The starting design is a 71-residue, three-helix minibinder against a BFN domain-containing protein from the PVC group. Its second helix lies across a largely hydrophobic patch formed by the target's strands and one of its helices. The first and third helices add contacts alongside, and lysines and arginines meet the acidic residues around the edge.

Target, possibly one domain of the full protein: MKTDAIEVSVKAVMPTANGCAVFLGAEGRHFVIYVDHFVGSVMQMALDGAKKERPLTHDLIGHILLGLGAELERVLINDAKEGTFFARIFLRMENEIGKKLLEIDARPSDSIVLAIQHSRPIFVARKVFDSAEDMTELLEHLMAQKAVEEDDDESDDDGIDDILSELAEDDETEDEDSDDEDDEK

Starting binder: GELTAREYAEEFPAYLRRLFARVKRKAPRMSRRKQRKAFELVLELYAQLNGALSAGDKRELRRLYERYAAQ

The two are predicted to dock like this:
């Protein structure tokens, strides 16, 4: 039993300008792996159980594994270096010599898709899980705001500059006007 | 000023954490739409910092840093 790893699940896949943010969580803590738009889209389809369209690359990988008598056992996100995560895929197979467990280096994004498609666990090394930026609070706010999006109107005057200006202005006034001298009005 | 690799690796993450804290503090006073956009901005900035950023993304992140850090 490896106590140096923790099982996580994908809690959300959220679009960004250049790809998707994949929120992985366990034990009330979440971190994010950033993936391209295509793999993020495939991952979301796998999470939804959507089995549409023709086979994609990940589906082909699954067919090849079946043809070879290999089964995906688990995936492990085993390292992180300066925002780049690394993963391994563990395959169980049997041949004339016996049963074997094979480890294959793979992109975290591809590994996660395969794990979801095959209903197998995703593990993260404890050192990676503990050192990654905790994104739990951001996820909570994003999910809460997503829930109310349907009630909003269509006004779209709020650019990045507008939001930044509002943040700066309000903070400035709150701090400087806390005054204790003039309470005897 | 010009951001070094050290500023990009150390100061930007610290800045983003402060920005997120400020967004959390001010969000209740914003409309729901502005709240959503503010948290989406935080996510986007984390994505720019941690991903392969385009020149446009780096210019935007630098502009944000200069606006807040210059205060």
């Amino acid at each position: 039993m490896k106590t140096d790893a923790i099982e996580v699940s994908v809690k959300a896949v959220m679009p960004t300008a250049n790809g998707c943010a994949v929120f992985l969580g366990a034990e009330g803590r979440h971190f994010v792996i950033y993936v391209d738009h295509f793999v993020g889209s495939v991952m979301q389809m796998a999470l939804d159980g959507a089995k549409k369209e023709r086979p994609l690359t990940h589906d082909l990988i699954g067919h090849i594994l079946l043809g070879l008598g290999a089964e995906l056992e688990r995936v492990l996100i085993n390292d992180a270096k300066e925002g780049t995560f690394f993963a391994r895929i563990f395959l169980r197979m049997e041949n004339e010599i016996g049963k074997k467990l094979l480890e294959i280096d793979a992109r975290p994004s591809d590994s996660i898709v395969l794990a979801i498609q095959h209903s197998r666990p995703i593990f993260v090394a404890r050192k990676v899980f503990d050192s990654a930026e905790d994104m739990t609070e951001l996820l909570e706010h994003l999910m809460a705001q997503k829930a109310v999006e349907e009630d909003d109107d269509e006004s779209d005057d709020d650019g990045i500059d507008d939001i930044l200006s509002e943040l700066a202005e309000d903070d400035e006034t709150e701090d400087e006007d806390s005054d204790d001298e003039d309470d005897e009005k | 000023g010009e951001l070094t690799a050290r500023e990009y690796a150390e100061e930007f993450p610290a800045y983003l954490r402060r920005l997120f804290a400020r967004v959390k503090r001010k969000a209740p006073r914003m409309s729901r739409r502005k709240q959503r956009k503010a948290f989406e901005l935080v996510l986007e900035l984390y994505a720019q910092l941690n991903g392969a950023l385009s020149a446009g993304d780096k210019r935007e992140l630098r502009r944000l840093y200069e606006r807040y850090a210059a205060q």

Nothing here has been measured: the structures and the binding outcomes are all predictions. Every mutation is in the binder, and each mutant is compared with the baseline, the best design up to that point.

## Mutant 1: L43V

L43, in the second helix, nestles among target residues M14, T16, A21, F23, L138 and L142. Swapping it for valine is predicted to destabilize the complex severely, and the mutant has no reliable placement on the target. Valine is shorter and branches close to the backbone, so it probably cannot fill the pocket as leucine does.

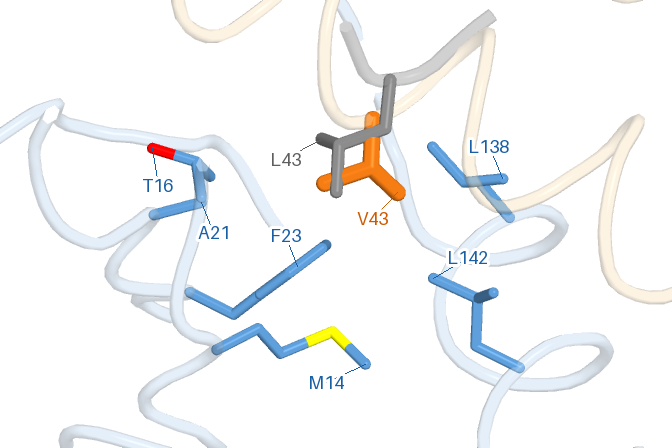
L43V among target M14, T16, A21, F23, L138 and L142, with the old side chain in gray, the new one in orange and target residues in blue. The close-ups each come from a single predicted structure, whose polar contacts are dashed; the discussion ignores those that don't recur across predictions.

## Mutant 2: N50A

Farther along the same helix, N50 rests against target Y34. With alanine here, computed binding goes up sharply, and this mutant becomes the baseline.

A50 keeps the Y34 contact. Elsewhere, binder K26 gains a hydrogen bond to the backbone of target L167, while binder F39 and L41 reach target Q145 and I163. Alanine favors helices and has no polar group to bury, which may let the whole helix settle more snugly.

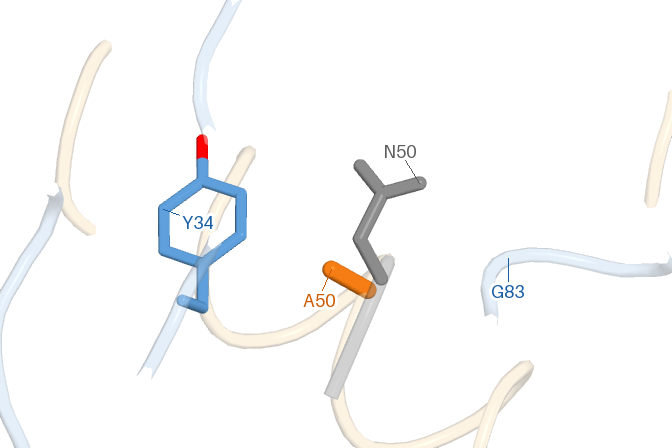
N50A beside target Y34 and G83.

## Mutant 3: Y15L

Y15, in the first helix, only grazes target L164. Leucine in its place is predicted to be harmful. L15 has no lasting contact with the target, and binder R32 loses touch with target V148. The contacts explain little here, though the tyrosine may help support the binder's own fold.

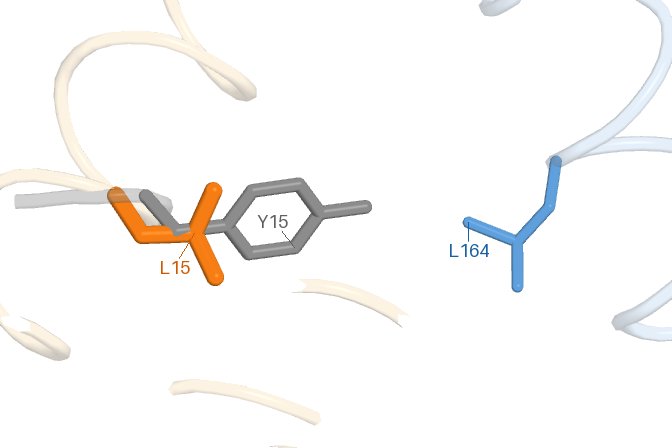
Y15L near target L164.

## Mutant 4: Y46Q

Y46, in the second helix, lies against target E133 and M135 and hydrogen-bonds to E133. When it becomes glutamine, computed binding drops steeply and the binder's position turns uncertain. Glutamine can form hydrogen bonds too, but it probably lacks the reach and broad ring surface needed to engage E133 while covering M135.

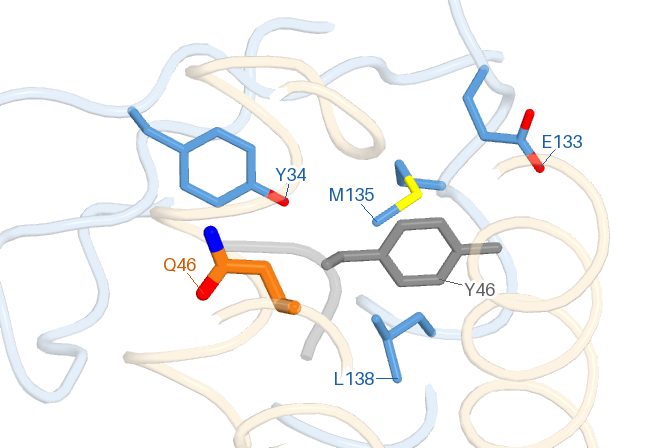
Y46Q overlaid on the baseline pose, with target Y34, E133, M135 and L138.

## Mutant 5: L43W

This mutant puts tryptophan at L43, in the pocket lined by target M14, T16, A21, F23, L138 and L142. The change is predicted to be very harmful, and no convincing bound arrangement emerges. The large rings likely do not fit. Taken with valine, this suggests that the pocket demands a particular size and shape as well as a hydrophobic side chain.

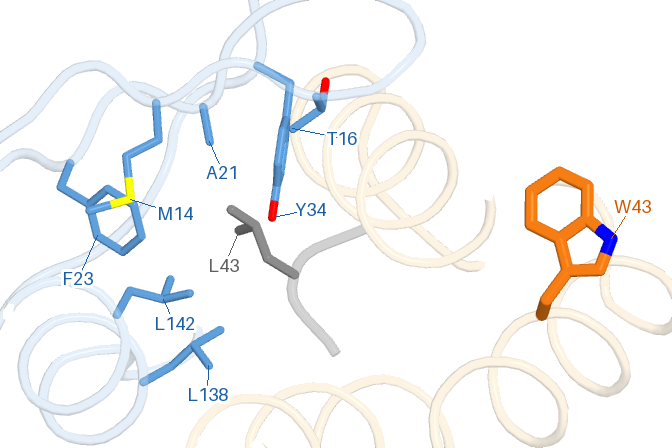
L43W overlaid on the baseline pose, with target M14, T16, A21, F23, Y34, L138 and L142.

## Mutant 6: V23D, R29K and A50M

In the first helix, V23 touches target L167 and R29 has no consistent partner. In the second, A50 sits against target Y34. Together, the mutations are predicted to destabilize the complex greatly, leaving its geometry unresolved.

Aspartate brings negative charge next to a leucine in an already acidic region, and methionine may crowd Y34. Both look likelier culprits than the conservative R29K, but their effects cannot be separated.

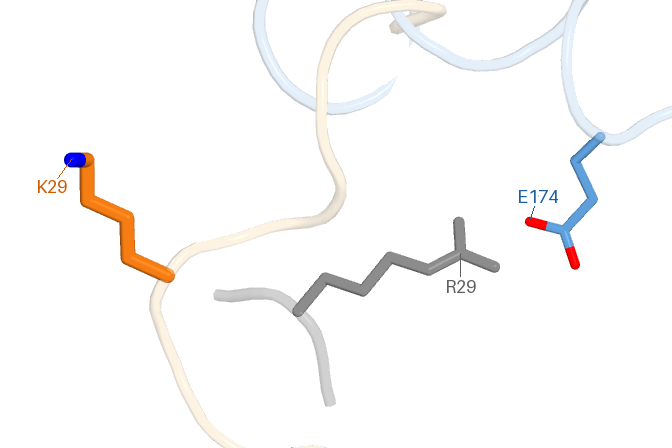
R29K overlaid on the baseline pose, with target E174.

## Mutant 7: E44F

E44, in the second helix, touches target A17 and hydrogen-bonds to its backbone. Phenylalanine sends computed binding far down, with no dependable docking position. An exposed loop backbone suits a polar partner, and the ring probably costs that hydrogen bond while adding awkward bulk.

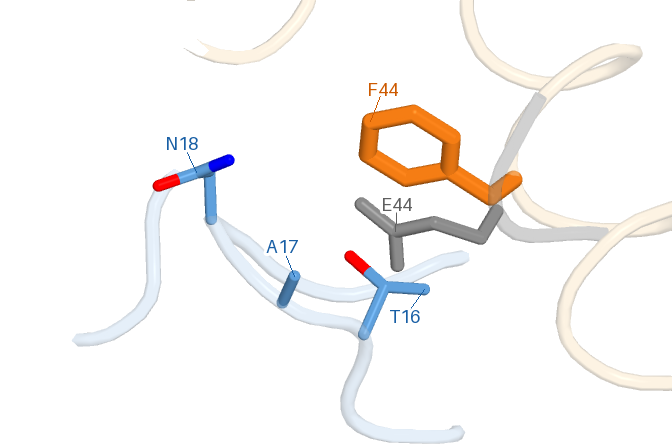
E44F next to target T16, A17 and N18.

## Mutant 8: F39Y, L43A and R67H

F39, in the second helix, contacts target L138, H141, L142 and Q145. L43 fills the neighboring pocket, and R67, in the third helix, brushes target D161. This combination is predicted to be strongly harmful.

Y39 hydrogen-bonds to target H141 but no longer meets L142 or Q145. A43 retains only target L138, and H67 has no stable contact. The first helix also trades contacts, with binder R17 losing its salt bridge to target E133. Given the earlier mutants at position 43, an underfilled pocket is the leading suspect.

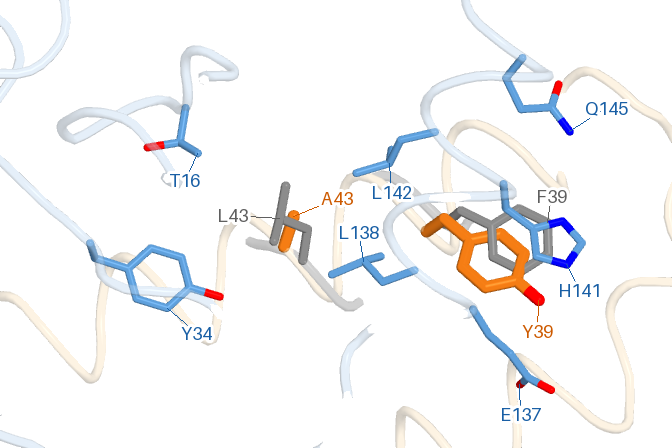
L43A and F39Y with target T16, Y34, E137, L138, H141, L142 and Q145.

## Mutant 9: K26N, F39Y and G51Q

K26 touches target L167 and hydrogen-bonds to its backbone, F39 lies along target L138, H141, L142 and Q145, and G51, in the second helix, has no regular partner. The three mutations are predicted to stabilize the complex, and all carry forward into the new baseline.

N26 contacts target L167 and D170. Y39 stays against target L138, H141 and L142 and adds a hydrogen bond to H141, while Q51 forms one with target N18. Those bonds could explain the gain, as could replacing a flexible glycine within a helix, but no single mutation can take the credit.

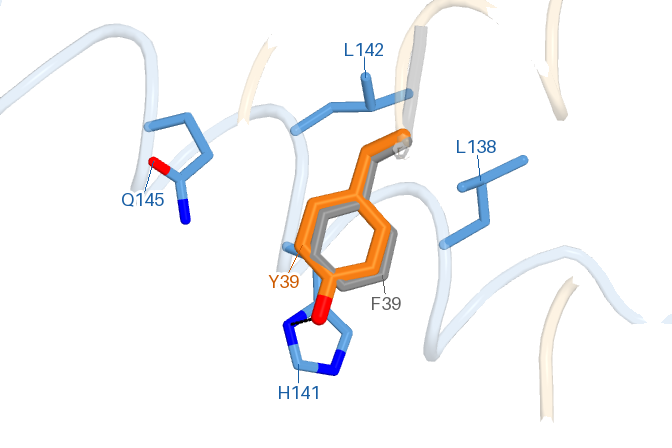
F39Y against target L138, H141, L142 and Q145.

## Mutant 10: E40Q

E40, in the second helix, makes only glancing contact with target L142. Changing it to glutamine leaves computed binding about the same, so the baseline stays. Q40 hydrogen-bonds to the backbone of target P15, while binder L43 loses target M14. The gain and loss may offset each other.

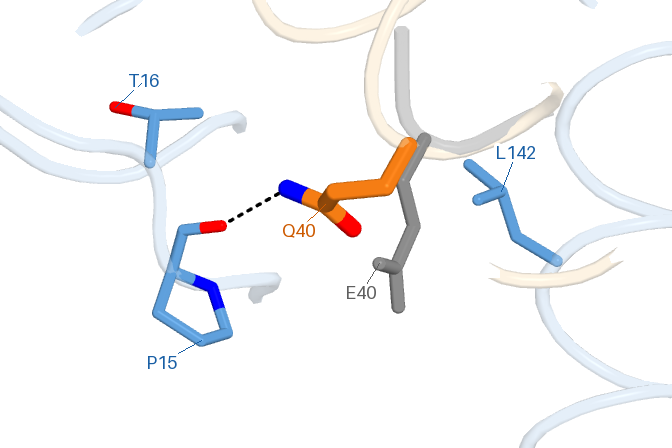
E40Q with target P15, T16 and L142.

## Mutant 11: V23I, N26S and E40G

V23 and N26 both touch target L167, N26 also reaches target D170, and E40 skims target L142. The set is predicted to be harmless but no improvement, and it is not kept.

I23 holds on to L167, S26 retains only D170, and G40 remains at the fringe of L142. Binder L41 loses target L164. These positions seem to have some latitude, although opposing effects could be hidden.

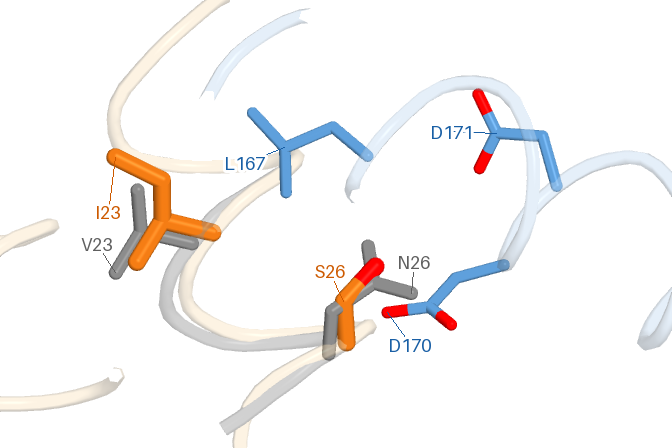
N26S and V23I near target L167, D170 and D171.

## Mutant 12: N26K

N26, beside target L167 and D170, returns to its original lysine. Computed binding hardly moves, and the baseline keeps asparagine.

K26 touches target L167 and hydrogen-bonds to the backbone of target A168. Binder M30 gains target E166, while binder R22 loses its salt bridge to target D171. This suggests that the gain in mutant 9 owes more to F39Y, G51Q or both than to K26N.

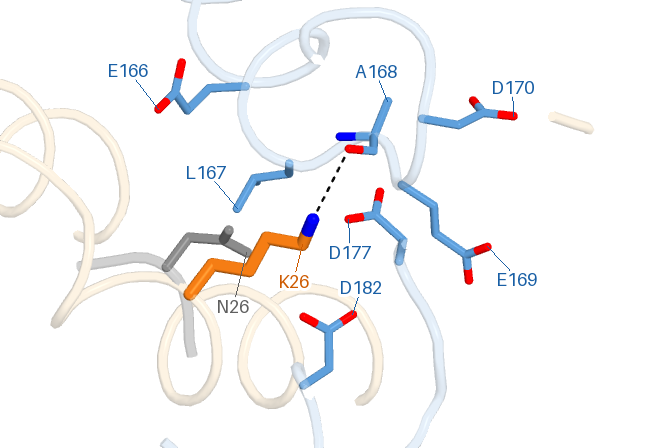
N26K with target E166, L167, A168, E169, D170, D177 and D182.

## Mutant 13: L43A, Y46N and Y68T

L43 occupies the hydrophobic pocket, Y46 engages target E133 and M135, and Y68, in the third helix, leans on target L164. Shrinking all three is predicted to destabilize the complex heavily, and the binder cannot be placed with any certainty. Lost packing at positions 43 and 46 would fit the earlier mutants, leaving the effect of Y68T unknown.

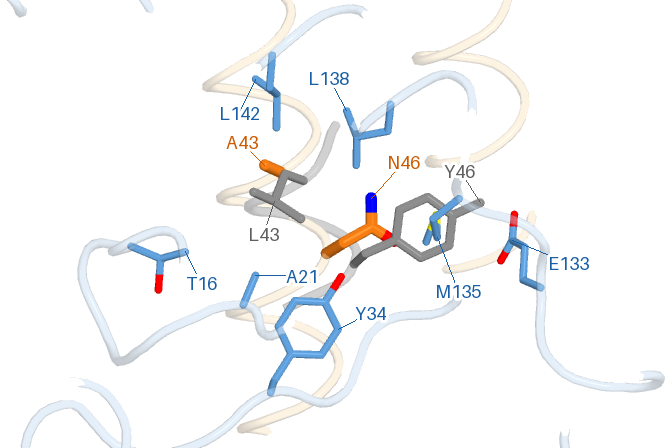
L43A and Y46N overlaid on the baseline pose, with target T16, A21, Y34, E133, M135, L138 and L142.

## Mutant 14: R29K, R36K and L43I

R29 lightly contacts target D170, R36 in the second helix lies against target Q145, and L43 sits in its usual pocket. With two lysines and an isoleucine in their places, computed binding falls a long way.

K29 still grazes D170, and K36 gains a backbone hydrogen bond with Q145 and a salt bridge to target E149. I43 keeps target A21 and L138 but exchanges M14, T16, F23 and L142 for V32 and Y34. Binder F20 slips from target E137 and H141 toward M135, and binder R17 loses its salt bridge to target E133. Isoleucine matches leucine in size, so its different branching may be shifting the interface, though the lysines could contribute.

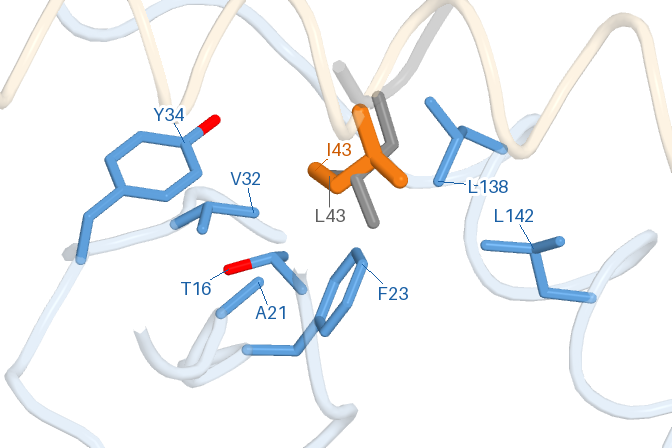
L43I among target T16, A21, F23, V32, Y34, L138 and L142.

## Mutant 15: T4S, P13A and V23A

T4, in the opening loop, and P13, in the first helix, have no persistent target contacts, while V23 touches target L167. These mutations are predicted to be helpful, and they become part of the baseline.

S4 and A13 remain away from the interface. A23 keeps L167, and binder L19 now meets target L164 and L167. Removing proline may regularize the helix, and a smaller residue at 23 may let it approach more closely. Neither effect is tested alone.

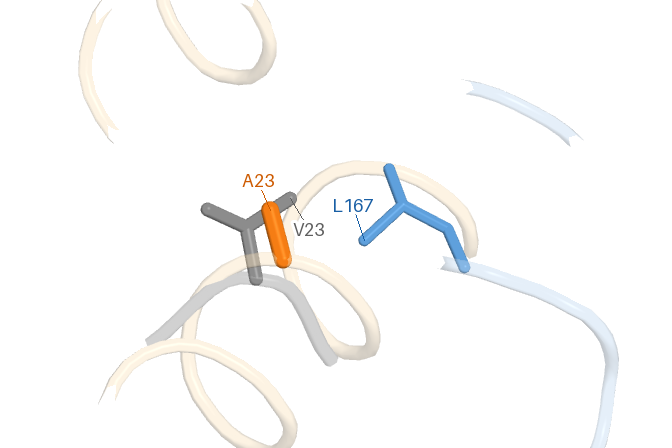
V23A beside target L167.

## What this target wants

Mutant 15 is the best design overall, carrying T4S, P13A, V23A, K26N, F39Y, N50A and G51Q. Its interface is modelled with confidence, and its computed binding is far better than that of the start.

Final binder: GELSAREYAEEFAAYLRRLFARAKRNAPRMSRRKQRKAYELVLELYAQLAQALSAGDKRELRRLYERYAAQ

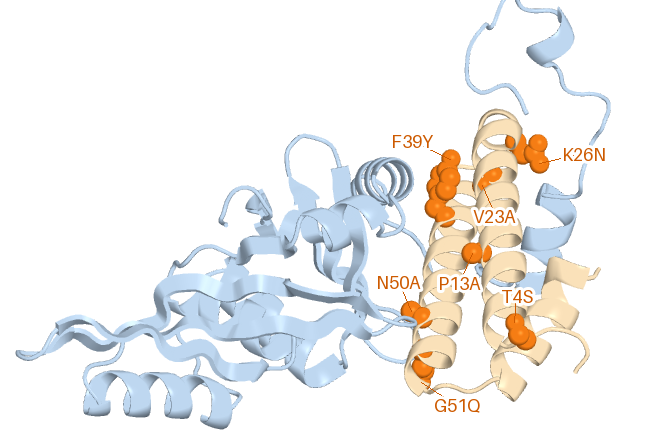
The final complex, with the target in pale blue, the binder in pale orange and the side chains that differ from the start as orange spheres.

The predictions favor an interface built on the binder's second helix. They call for leucine at 43 in the pocket around target F23, L138 and L142, tyrosine at 46 against target E133 and M135, and glutamate at 44 to bond with the backbone of target A17. Position 50 does best with a small alanine against target Y34. Tyrosine at 39 and glutamine at 51, favored as part of a group, supply hydrogen bonds to target H141 and N18.

Around this core, the best model covers target L164 and L167 with nonpolar side chains such as binder L19 and A23, and pairs positive residues with the acidic rim. Binder positions 26 and 40 appear flexible, while Y15 is worth keeping despite its light contact. The predictions argue against changing the size or branching of L43, shortening Y46 or putting an aromatic ring at 44. With less certainty, they also discourage negative charge at 23 and bulk at 50.